The target is a helix-turn-helix DNA binding domain protein from unclassified Caudoviricetes.

Target sequence: MKATLNGVEVEGTPEELATLIRTYSEPTAPQSVSSRLTPKQAEVYHALQQFSNGAHYSLVAEATGLEAGVVNSRLNDIVKSYSDKLIQRIGSGVFKVVG

Starting binder sequence: SSLKERFRANKKRVTRAALRLEKYIALAKTIKSKKRKIALIEKGIKLVERAIKKLAKFPDSEDRNANIKGGHNEQEYAKEEIAKIKAAN

In silico complex, binder last:
Amino acid sequence: MKATLNGVEVEGTPEELATLIRTYSEPTAPQSVSSRLTPKQAEVYHALQQFSNGAHYSLVAEATGLEAGVVNSRLNDIVKSYSDKLIQRIGSGVFKVVG
Amino acid sequence: SSLKERFRANKKRVTRAALRLEKYIALAKTIKSKKRKIALIEKGIKLVERAIKKLAKFPDSEDRNANIKGGHNEQEYAKEEIAKIKAAN
Repeated sequence: MKATLNGVEVEGTPEELATLIRTYSEPTAPQSVSSRLTPKQAEVYHALQQFSNGAHYSLVAEATGLEAGVVNSRLNDIVKSYSDKLIQRIGSGVFKVVG
Repeated sequence: SSLKERFRANKKRVTRAALRLEKYIALAKTIKSKKRKIALIEKGIKLVERAIKKLAKFPDSEDRNANIKGGHNEQEYAKEEIAKIKAAN
């Protein structure tokens, strides 16, 4: 049985999927590491999240109205600060939300 | 005004250099010679470095520092790509 959660295709038993859905439905602990982002980091994180296959930082800049250099810096800061757990650099200037 | 315009232009110069470096990394993938791949990527790293040095001459500010850091991050990625090329058969 397959489902897409946070832009990631997952496969599991009905019980495993139900557990994942409850986890993502609870707004407390599993909402989670992204809640520790600064407002500036959260802005670029949530914009990047809209691109399920990732995006170049210039596209995120267009989506947010921010300067491309600023977005590039903030996305890299998140990559480094969270050891690739929240955002991964998946190509030259290309970033993707993990999960 | 004139200083503000030059600052904005120099921030954009860093981004433009970074985008050119990204294009050189992509182009390097189509080149057979390991030596030529590395030389092309190194050329891009130098373009970013020159742009960073020009921007660094402006007064210390959050925007200046973010753009410099962004340029350095592009250079770090490029150096990782060079290391991969050197490690390949």

All structures and binding effects described here are computed predictions, and none has been measured.

## Mutant 1: Arg36→Lys/Asn67→His

The binder mutations Arg36→Lys/Asn67→His rank better than the starting design, and this mutant becomes the incumbent. Position 36, in the binder's second helix, makes no lasting contact with the target as either residue. In the third helix, Asn67 only grazes the target's Glu67, Gly69 and Val70, whereas the broader histidine ring rests against Glu67 and Gly69. That packing is the likelier source of the gain, although neither mutation is tested alone.

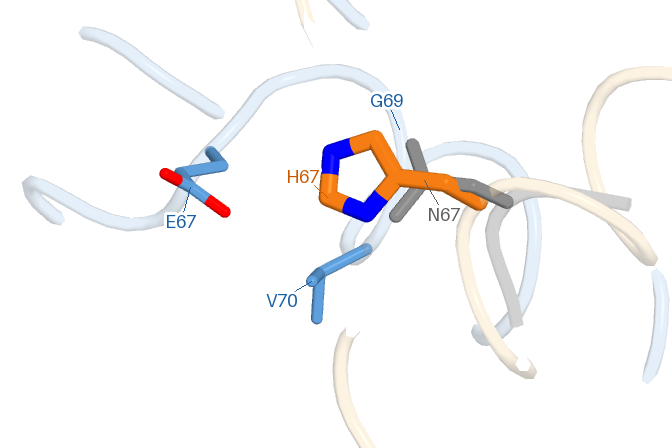
Asn67→His beside the target's Glu67, Gly69 and Val70, with the old side chain in gray, the new one in orange and target residues in blue. Only one of the repeated predictions is pictured each time, with dashes for its possible hydrogen bonds; the text goes by what most predictions agree on, which may be fewer bonds.

## Mutant 2: Asn73→His

Asn73→His is predicted to stabilize the complex and is carried forward. In the binder's third helix, Asn73 lies against the target's Asn76 and hydrogen-bonds to its Lys80. Histidine gives up the hydrogen bond and packs against both residues, which may be a favorable trade in this setting.

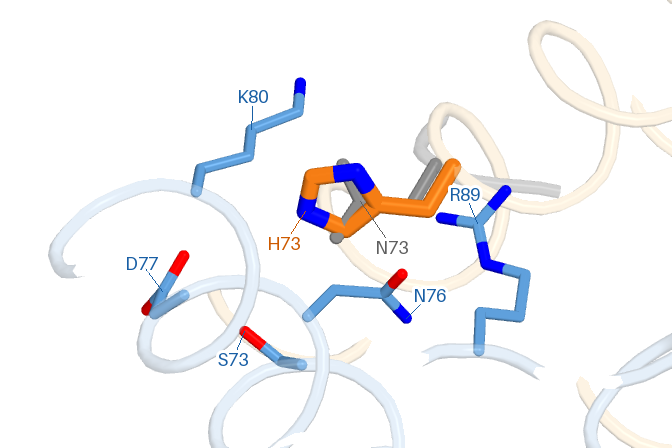
Asn73→His with the target's Ser73, Asn76, Asp77, Lys80 and Arg89.

## Mutant 3: Gly70→Phe

With Gly70→Phe the binder ranks better, giving a new incumbent. Glycine, in the third helix, offers only a backbone hydrogen bond to the target's Asn72. Phenylalanine replaces this with packing against the target's Tyr57, Gly69 and Asn72, plausibly filling space that glycine leaves empty.

Nearby contacts shift as well. The binder's Glu22 now packs against the target's Tyr57 instead of His56 and Ser92, and the binder's Glu74 loses its hydrogen bond to Tyr57.

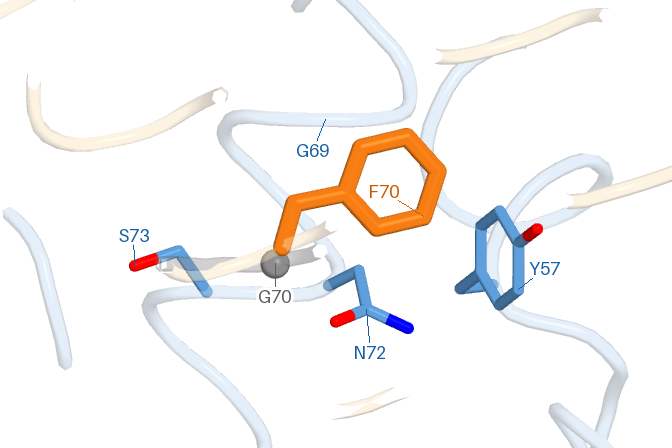
Gly70→Phe with the target's Tyr57, Gly69, Asn72 and Ser73.

## Mutant 4: Tyr77→Leu

Tyr77→Leu ranks far worse, so the incumbent stands. Tyr77 extends from the binder's third helix to lie over the target's Arg89, Gly91 and Ser92, and hydrogen-bonds to the Ser92 backbone. With leucine, the binder can no longer be placed reliably on the target. A branched aliphatic group is probably a poor substitute for a flat ring on this stretch of strand and loop.

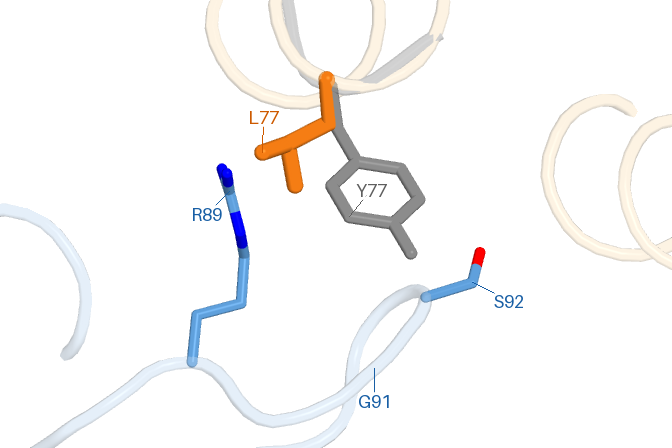
Tyr77→Leu, laid onto the earlier design's pose, with the target's Arg89, Gly91 and Ser92.

## Mutant 5: Glu22→Thr

Glu22→Thr is predicted to destabilize the complex severely and is discarded. In the incumbent, Glu22 reaches from the binder's first helix to hydrogen-bond with the target's His56 and Tyr57, while also packing against Tyr57. The threonine mutant has no dependable binding geometry. Threonine is both shorter and uncharged, so this mutant alone cannot say which property matters.

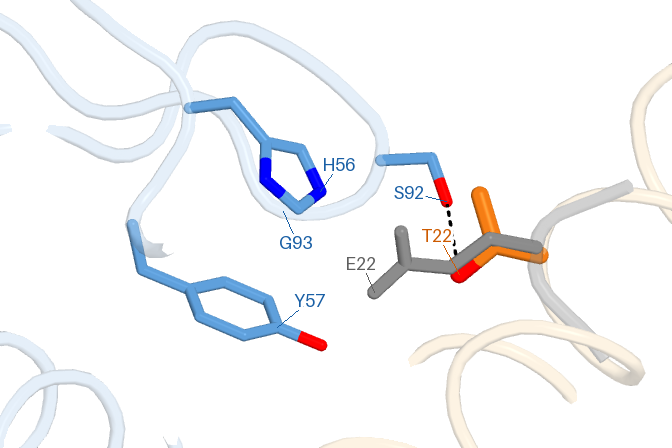
Glu22→Thr with the target's His56, Tyr57, Ser92 and Gly93.

## Mutant 6: Glu22→Met

The Glu22→Met mutant ranks far below the incumbent and is not kept. Methionine has the length and flexibility to span the same distance as glutamate, but it cannot reproduce the carboxylate's hydrogen bonds to the target's His56 and Tyr57. No convincing arrangement of the complex emerges, suggesting that reach alone is insufficient.

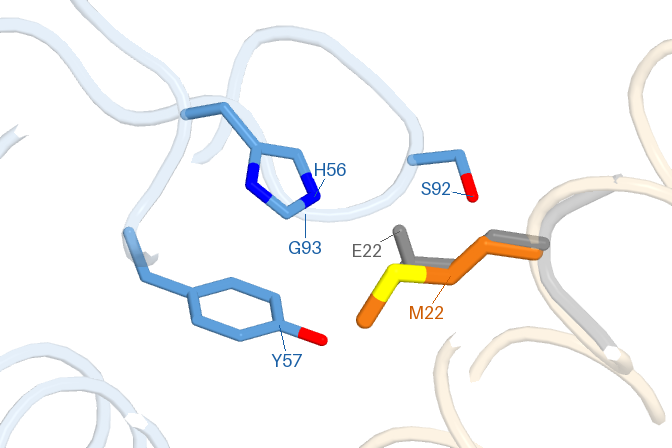
Glu22→Met, laid onto the earlier design's pose, with the target's His56, Tyr57, Ser92 and Gly93.

## Mutant 7: His73→Asn

His73→Asn, which restores the starting residue, ranks better and becomes the incumbent. Histidine packs against the target's Asn76 and Lys80. The returning asparagine keeps the Asn76 contact and now hydrogen-bonds to the target's Asn72, whereas its original partner was Lys80.

The apparent contradiction with mutant 2 may reflect context. Phe70 has since arrived about one helical turn away in the binder, and it could change which side chain fits best at position 73.

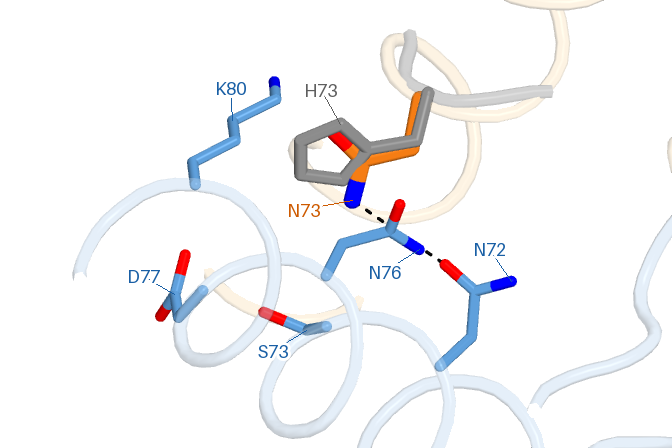
His73→Asn with the target's Asn72, Ser73, Asn76, Asp77 and Lys80.

## Mutant 8: Glu22→Leu/Ala66→Arg

Together, Glu22→Leu/Ala66→Arg rank far worse, and neither is retained. Leucine removes the carboxylate that bonds to the target's His56 and Tyr57. Arginine puts a long, charged chain in the third helix where Ala66 just brushes the target's Gly69, Val70 and Ser73. The binder's placement becomes uncertain. Losing Glu22 could account for this by itself, so little can be concluded about Arg66.

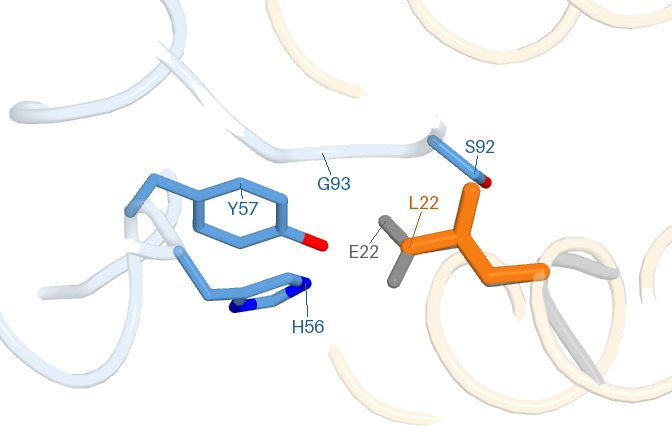
Glu22→Leu, laid onto the earlier design's pose, with the target's His56, Tyr57, Ser92 and Gly93.

## Mutant 9: Tyr77→Ala

Tyr77→Ala is predicted to destabilize the complex, leaving the incumbent in place. Alanine makes no sustained contact where tyrosine covers the target's Arg89, Gly91 and Ser92. The salt bridge between the binder's Glu76 and the target's Lys80 also disappears, so the ring may help seat its neighbors. The contacts do not explain why alanine costs less than leucine did in the earlier incumbent.

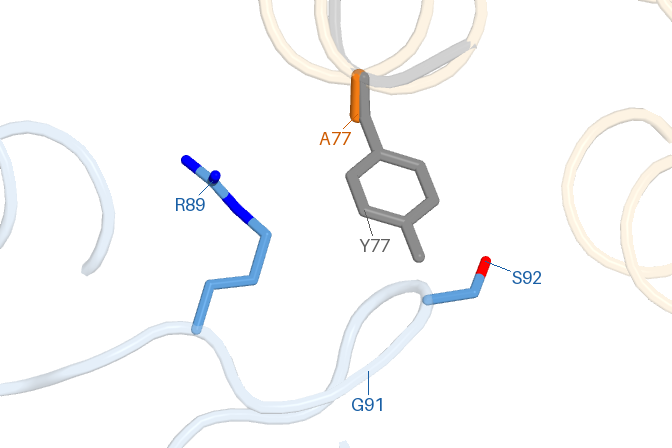
Tyr77→Ala with the target's Arg89, Gly91 and Ser92.

## Mutant 10: Lys69→Asn/Asn73→Gln

The pair Lys69→Asn/Asn73→Gln ranks far worse and is dropped. At binder position 69, in the third helix, a salt bridge to the target's Asp77 gives way to hydrogen bonds with its Ser73 and Asp77. The longer Gln73 still packs against the target's Asn76 but bonds to Lys80 instead of Asn72. The target's Arg89 also switches salt-bridge partners, from the binder's Glu80 to its Glu74.

Neutral hydrogen bonds may be poor compensation for the lost charge pair at Asp77, but the effects of the two mutations cannot be separated.

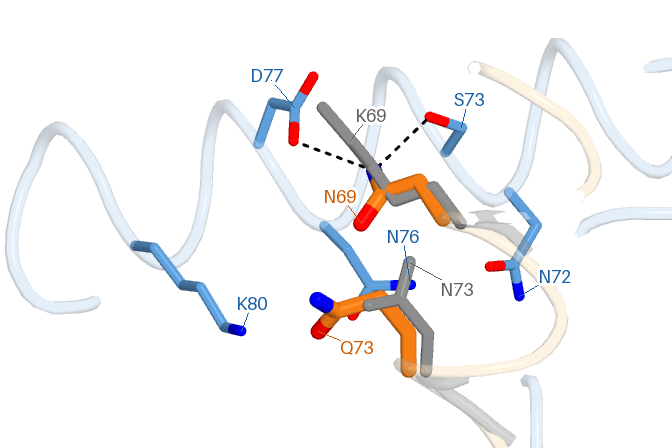
Lys69→Asn/Asn73→Gln with the target's Asn72, Ser73, Asn76, Asp77 and Lys80.

## Mutant 11: Ala66→Leu/Phe70→Tyr

Ala66→Leu/Phe70→Tyr ranks about level with the incumbent, which stays. Leu66 packs against the target's Val70 and Ser73, which alanine scarcely reaches. Tyr70 keeps the ring's contacts with the target's Tyr57, Gly69 and Asn72 and adds a hydrogen bond to Tyr57. Both new residues also form backbone hydrogen bonds with the target's Ser73.

The added contacts bring no net predicted gain. The cost of stripping water from polar groups may offset them, or one mutation may cancel the other.

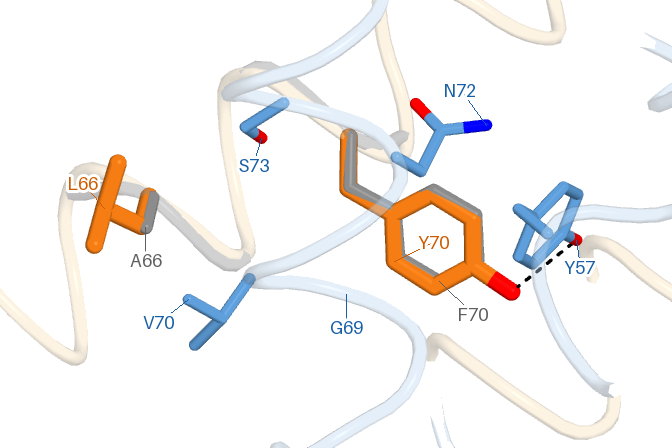
Ala66→Leu/Phe70→Tyr with the target's Tyr57, Gly69, Val70, Asn72 and Ser73.

## Mutant 12: Glu22→Gln

A large predicted destabilization follows Glu22→Gln, and the binder keeps its glutamate. Glutamine has nearly the same size and shape and can still form hydrogen bonds, yet the model finds no trustworthy pose for the mutant. This is the clearest hint that the target's His56 and Tyr57 favor the carboxylate itself, a charged and stronger hydrogen-bond acceptor than an amide.

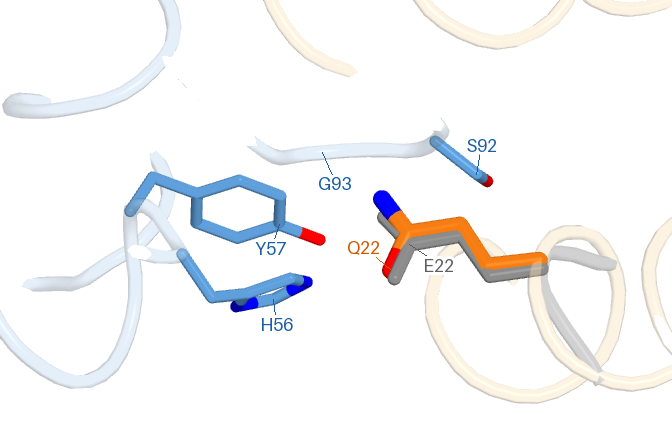
Glu22→Gln, laid onto the earlier design's pose, with the target's His56, Tyr57, Ser92 and Gly93.

## Mutant 13: Glu22→Leu/Asp63→Tyr

Glu22→Leu/Asp63→Tyr falls far below the incumbent in the ranking and is set aside. Asp63, in the binder's third helix, sits near the like-charged Glu67 of the target, so a neutral residue could in principle ease repulsion. However, leucine again removes the group that bonds to the target's His56 and Tyr57, and the complex is left poorly defined. Any effect of Tyr63 is obscured.

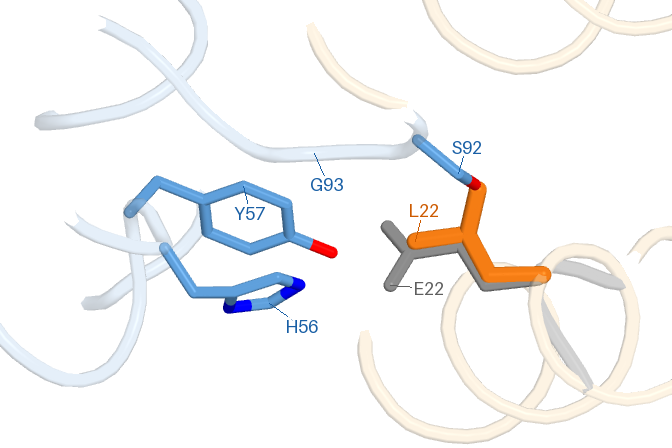
Glu22→Leu, laid onto the earlier design's pose, with the target's His56, Tyr57, Ser92 and Gly93.

## Mutant 14: Asn73→Tyr/Glu74→Leu

Asn73→Tyr/Glu74→Leu is predicted to destabilize the complex greatly and goes no further. In the incumbent, these neighbors in the third helix both hydrogen-bond to the target's Asn72, and Asn73 also lies against its Asn76. With a bulky ring and a nonpolar chain in their place, no reliable docking is found. Lost hydrogen bonds, crowding or both could be responsible.

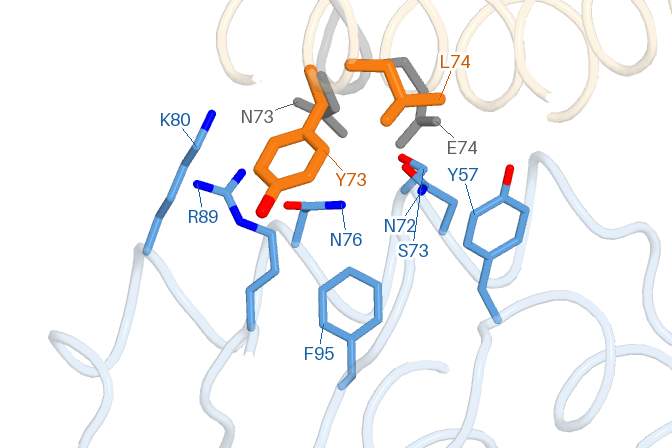
Asn73→Tyr/Glu74→Leu, laid onto the earlier design's pose, with the target's Tyr57, Asn72, Ser73, Asn76, Lys80, Arg89 and Phe95.

## Mutant 15: Glu74→Lys

On its own, Glu74→Lys ranks far worse, and the incumbent is unchanged. The binder's position on the target is again unresolved. Glutamate accepts a hydrogen bond from the target's Asn72, which lysine's side chain cannot do, and the reversed charge may be unwelcome near the target's Arg89. A need for an acceptor here would also fit the result with Leu74.

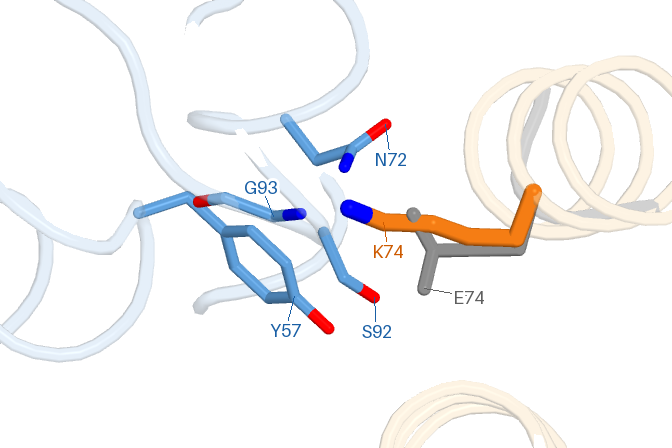
Glu74→Lys, laid onto the earlier design's pose, with the target's Tyr57, Asn72, Ser92 and Gly93.

## Mutant 16: Glu62→Arg/Asn73→Gln

The combination Glu62→Arg/Asn73→Gln ranks far worse and is rejected. Glu62, in the binder's third helix, forms a salt bridge with the target's Lys40, and arginine would set positive charge against positive. Glutamine lengthens the side chain that bonds to the target's Asn72. The mutant yields no credible pose. Charge repulsion is a plausible cause, but Gln73 also appears in the low-ranking mutant 10 and may contribute.

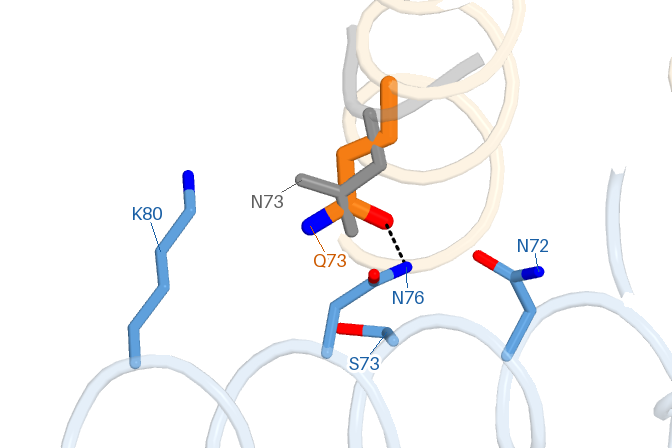
Asn73→Gln with the target's Asn72, Ser73, Asn76 and Lys80.

## Mutant 17: Asp63→Thr

Asp63→Thr leaves the ranking essentially unchanged and is not adopted. Threonine replaces the close approach of like charges with a hydrogen bond to the target's Glu67, and the binder's Ala66 now packs against the target's Val70. Both changes look favorable, so the contacts do not explain the neutral result. Water may already screen much of the original repulsion.

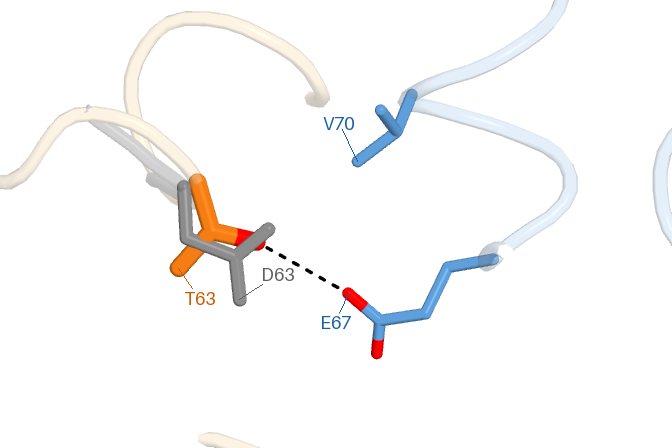
Asp63→Thr with the target's Glu67 and Val70.

## Mutant 18: Tyr77→Phe

Tyr77→Phe is predicted to leave the complex about as stable as before, and the incumbent remains. Phenylalanine preserves the packing against the target's Arg89, Gly91 and Ser92 but lacks the hydrogen bond to the Ser92 backbone. Taken with the leucine and alanine mutants, this suggests that the aromatic ring supplies most of the benefit and the hydroxyl is dispensable.

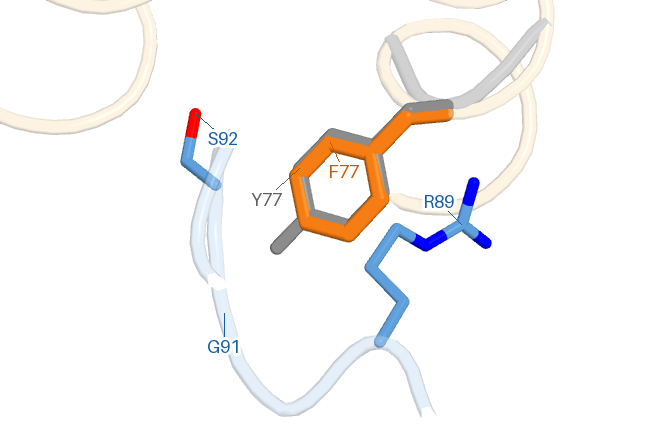
Tyr77→Phe with the target's Arg89, Gly91 and Ser92.

## The final design and the target's preferences

The best design overall is mutant 7, which carries Arg36→Lys/Asn67→His/Gly70→Phe relative to the start. It ranks far better than the starting binder, and its interface is predicted with confidence.

Final binder sequence: SSLKERFRANKKRVTRAALRLEKYIALAKTIKSKKKKIALIEKGIKLVERAIKKLAKFPDSEDRNAHIKFGHNEQEYAKEEIAKIKAAN

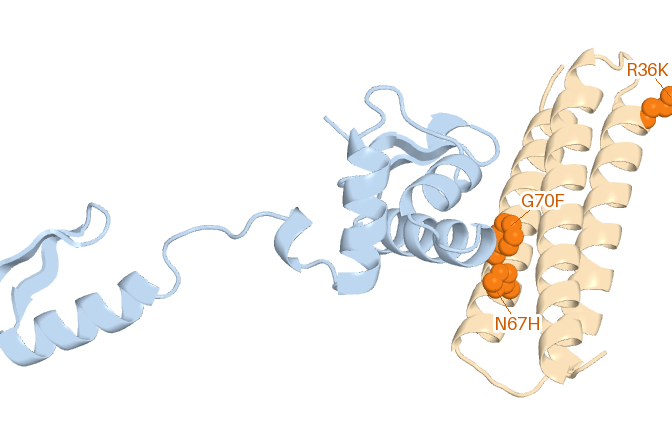
The whole final complex, with the target in pale blue, the binder in pale orange and the side chains that differ from the start as orange spheres.

The predictions favor a binder that presents its third helix to the target, supported by glutamate at position 22 of the first helix, facing the target's His56 and Tyr57. They favor aromatic rings at binder position 70, against the target's Tyr57, Gly69 and Asn72, and at position 77, over its Arg89, Gly91 and Ser92. Phenylalanine and tyrosine rank alike at 77 and may do so at 70. Histidine at binder position 67 probably adds useful packing. With Phe70 present, the preferred partners for the target's Asn72 are asparagine at 73 and glutamate at 74.

The favored design also pairs complementary charges: the binder's Lys11, Glu62, Lys69, Glu76 and Glu80 meet the target's Glu67, Lys40, Asp77, Lys80 and Arg89, respectively. None of these salt bridges is tested in isolation, although paired mutations that disturb Glu62 or Lys69 rank far worse.

The predictions argue against replacing the binder's Glu22, even with glutamine, against removing the ring at 77 and against reversing the charge at 74. Glutamine or tyrosine at 73 is suspect, though each appears only alongside another mutation. Extra contacts around binder positions 63 and 66 bring no evident predicted benefit in the mutants tried.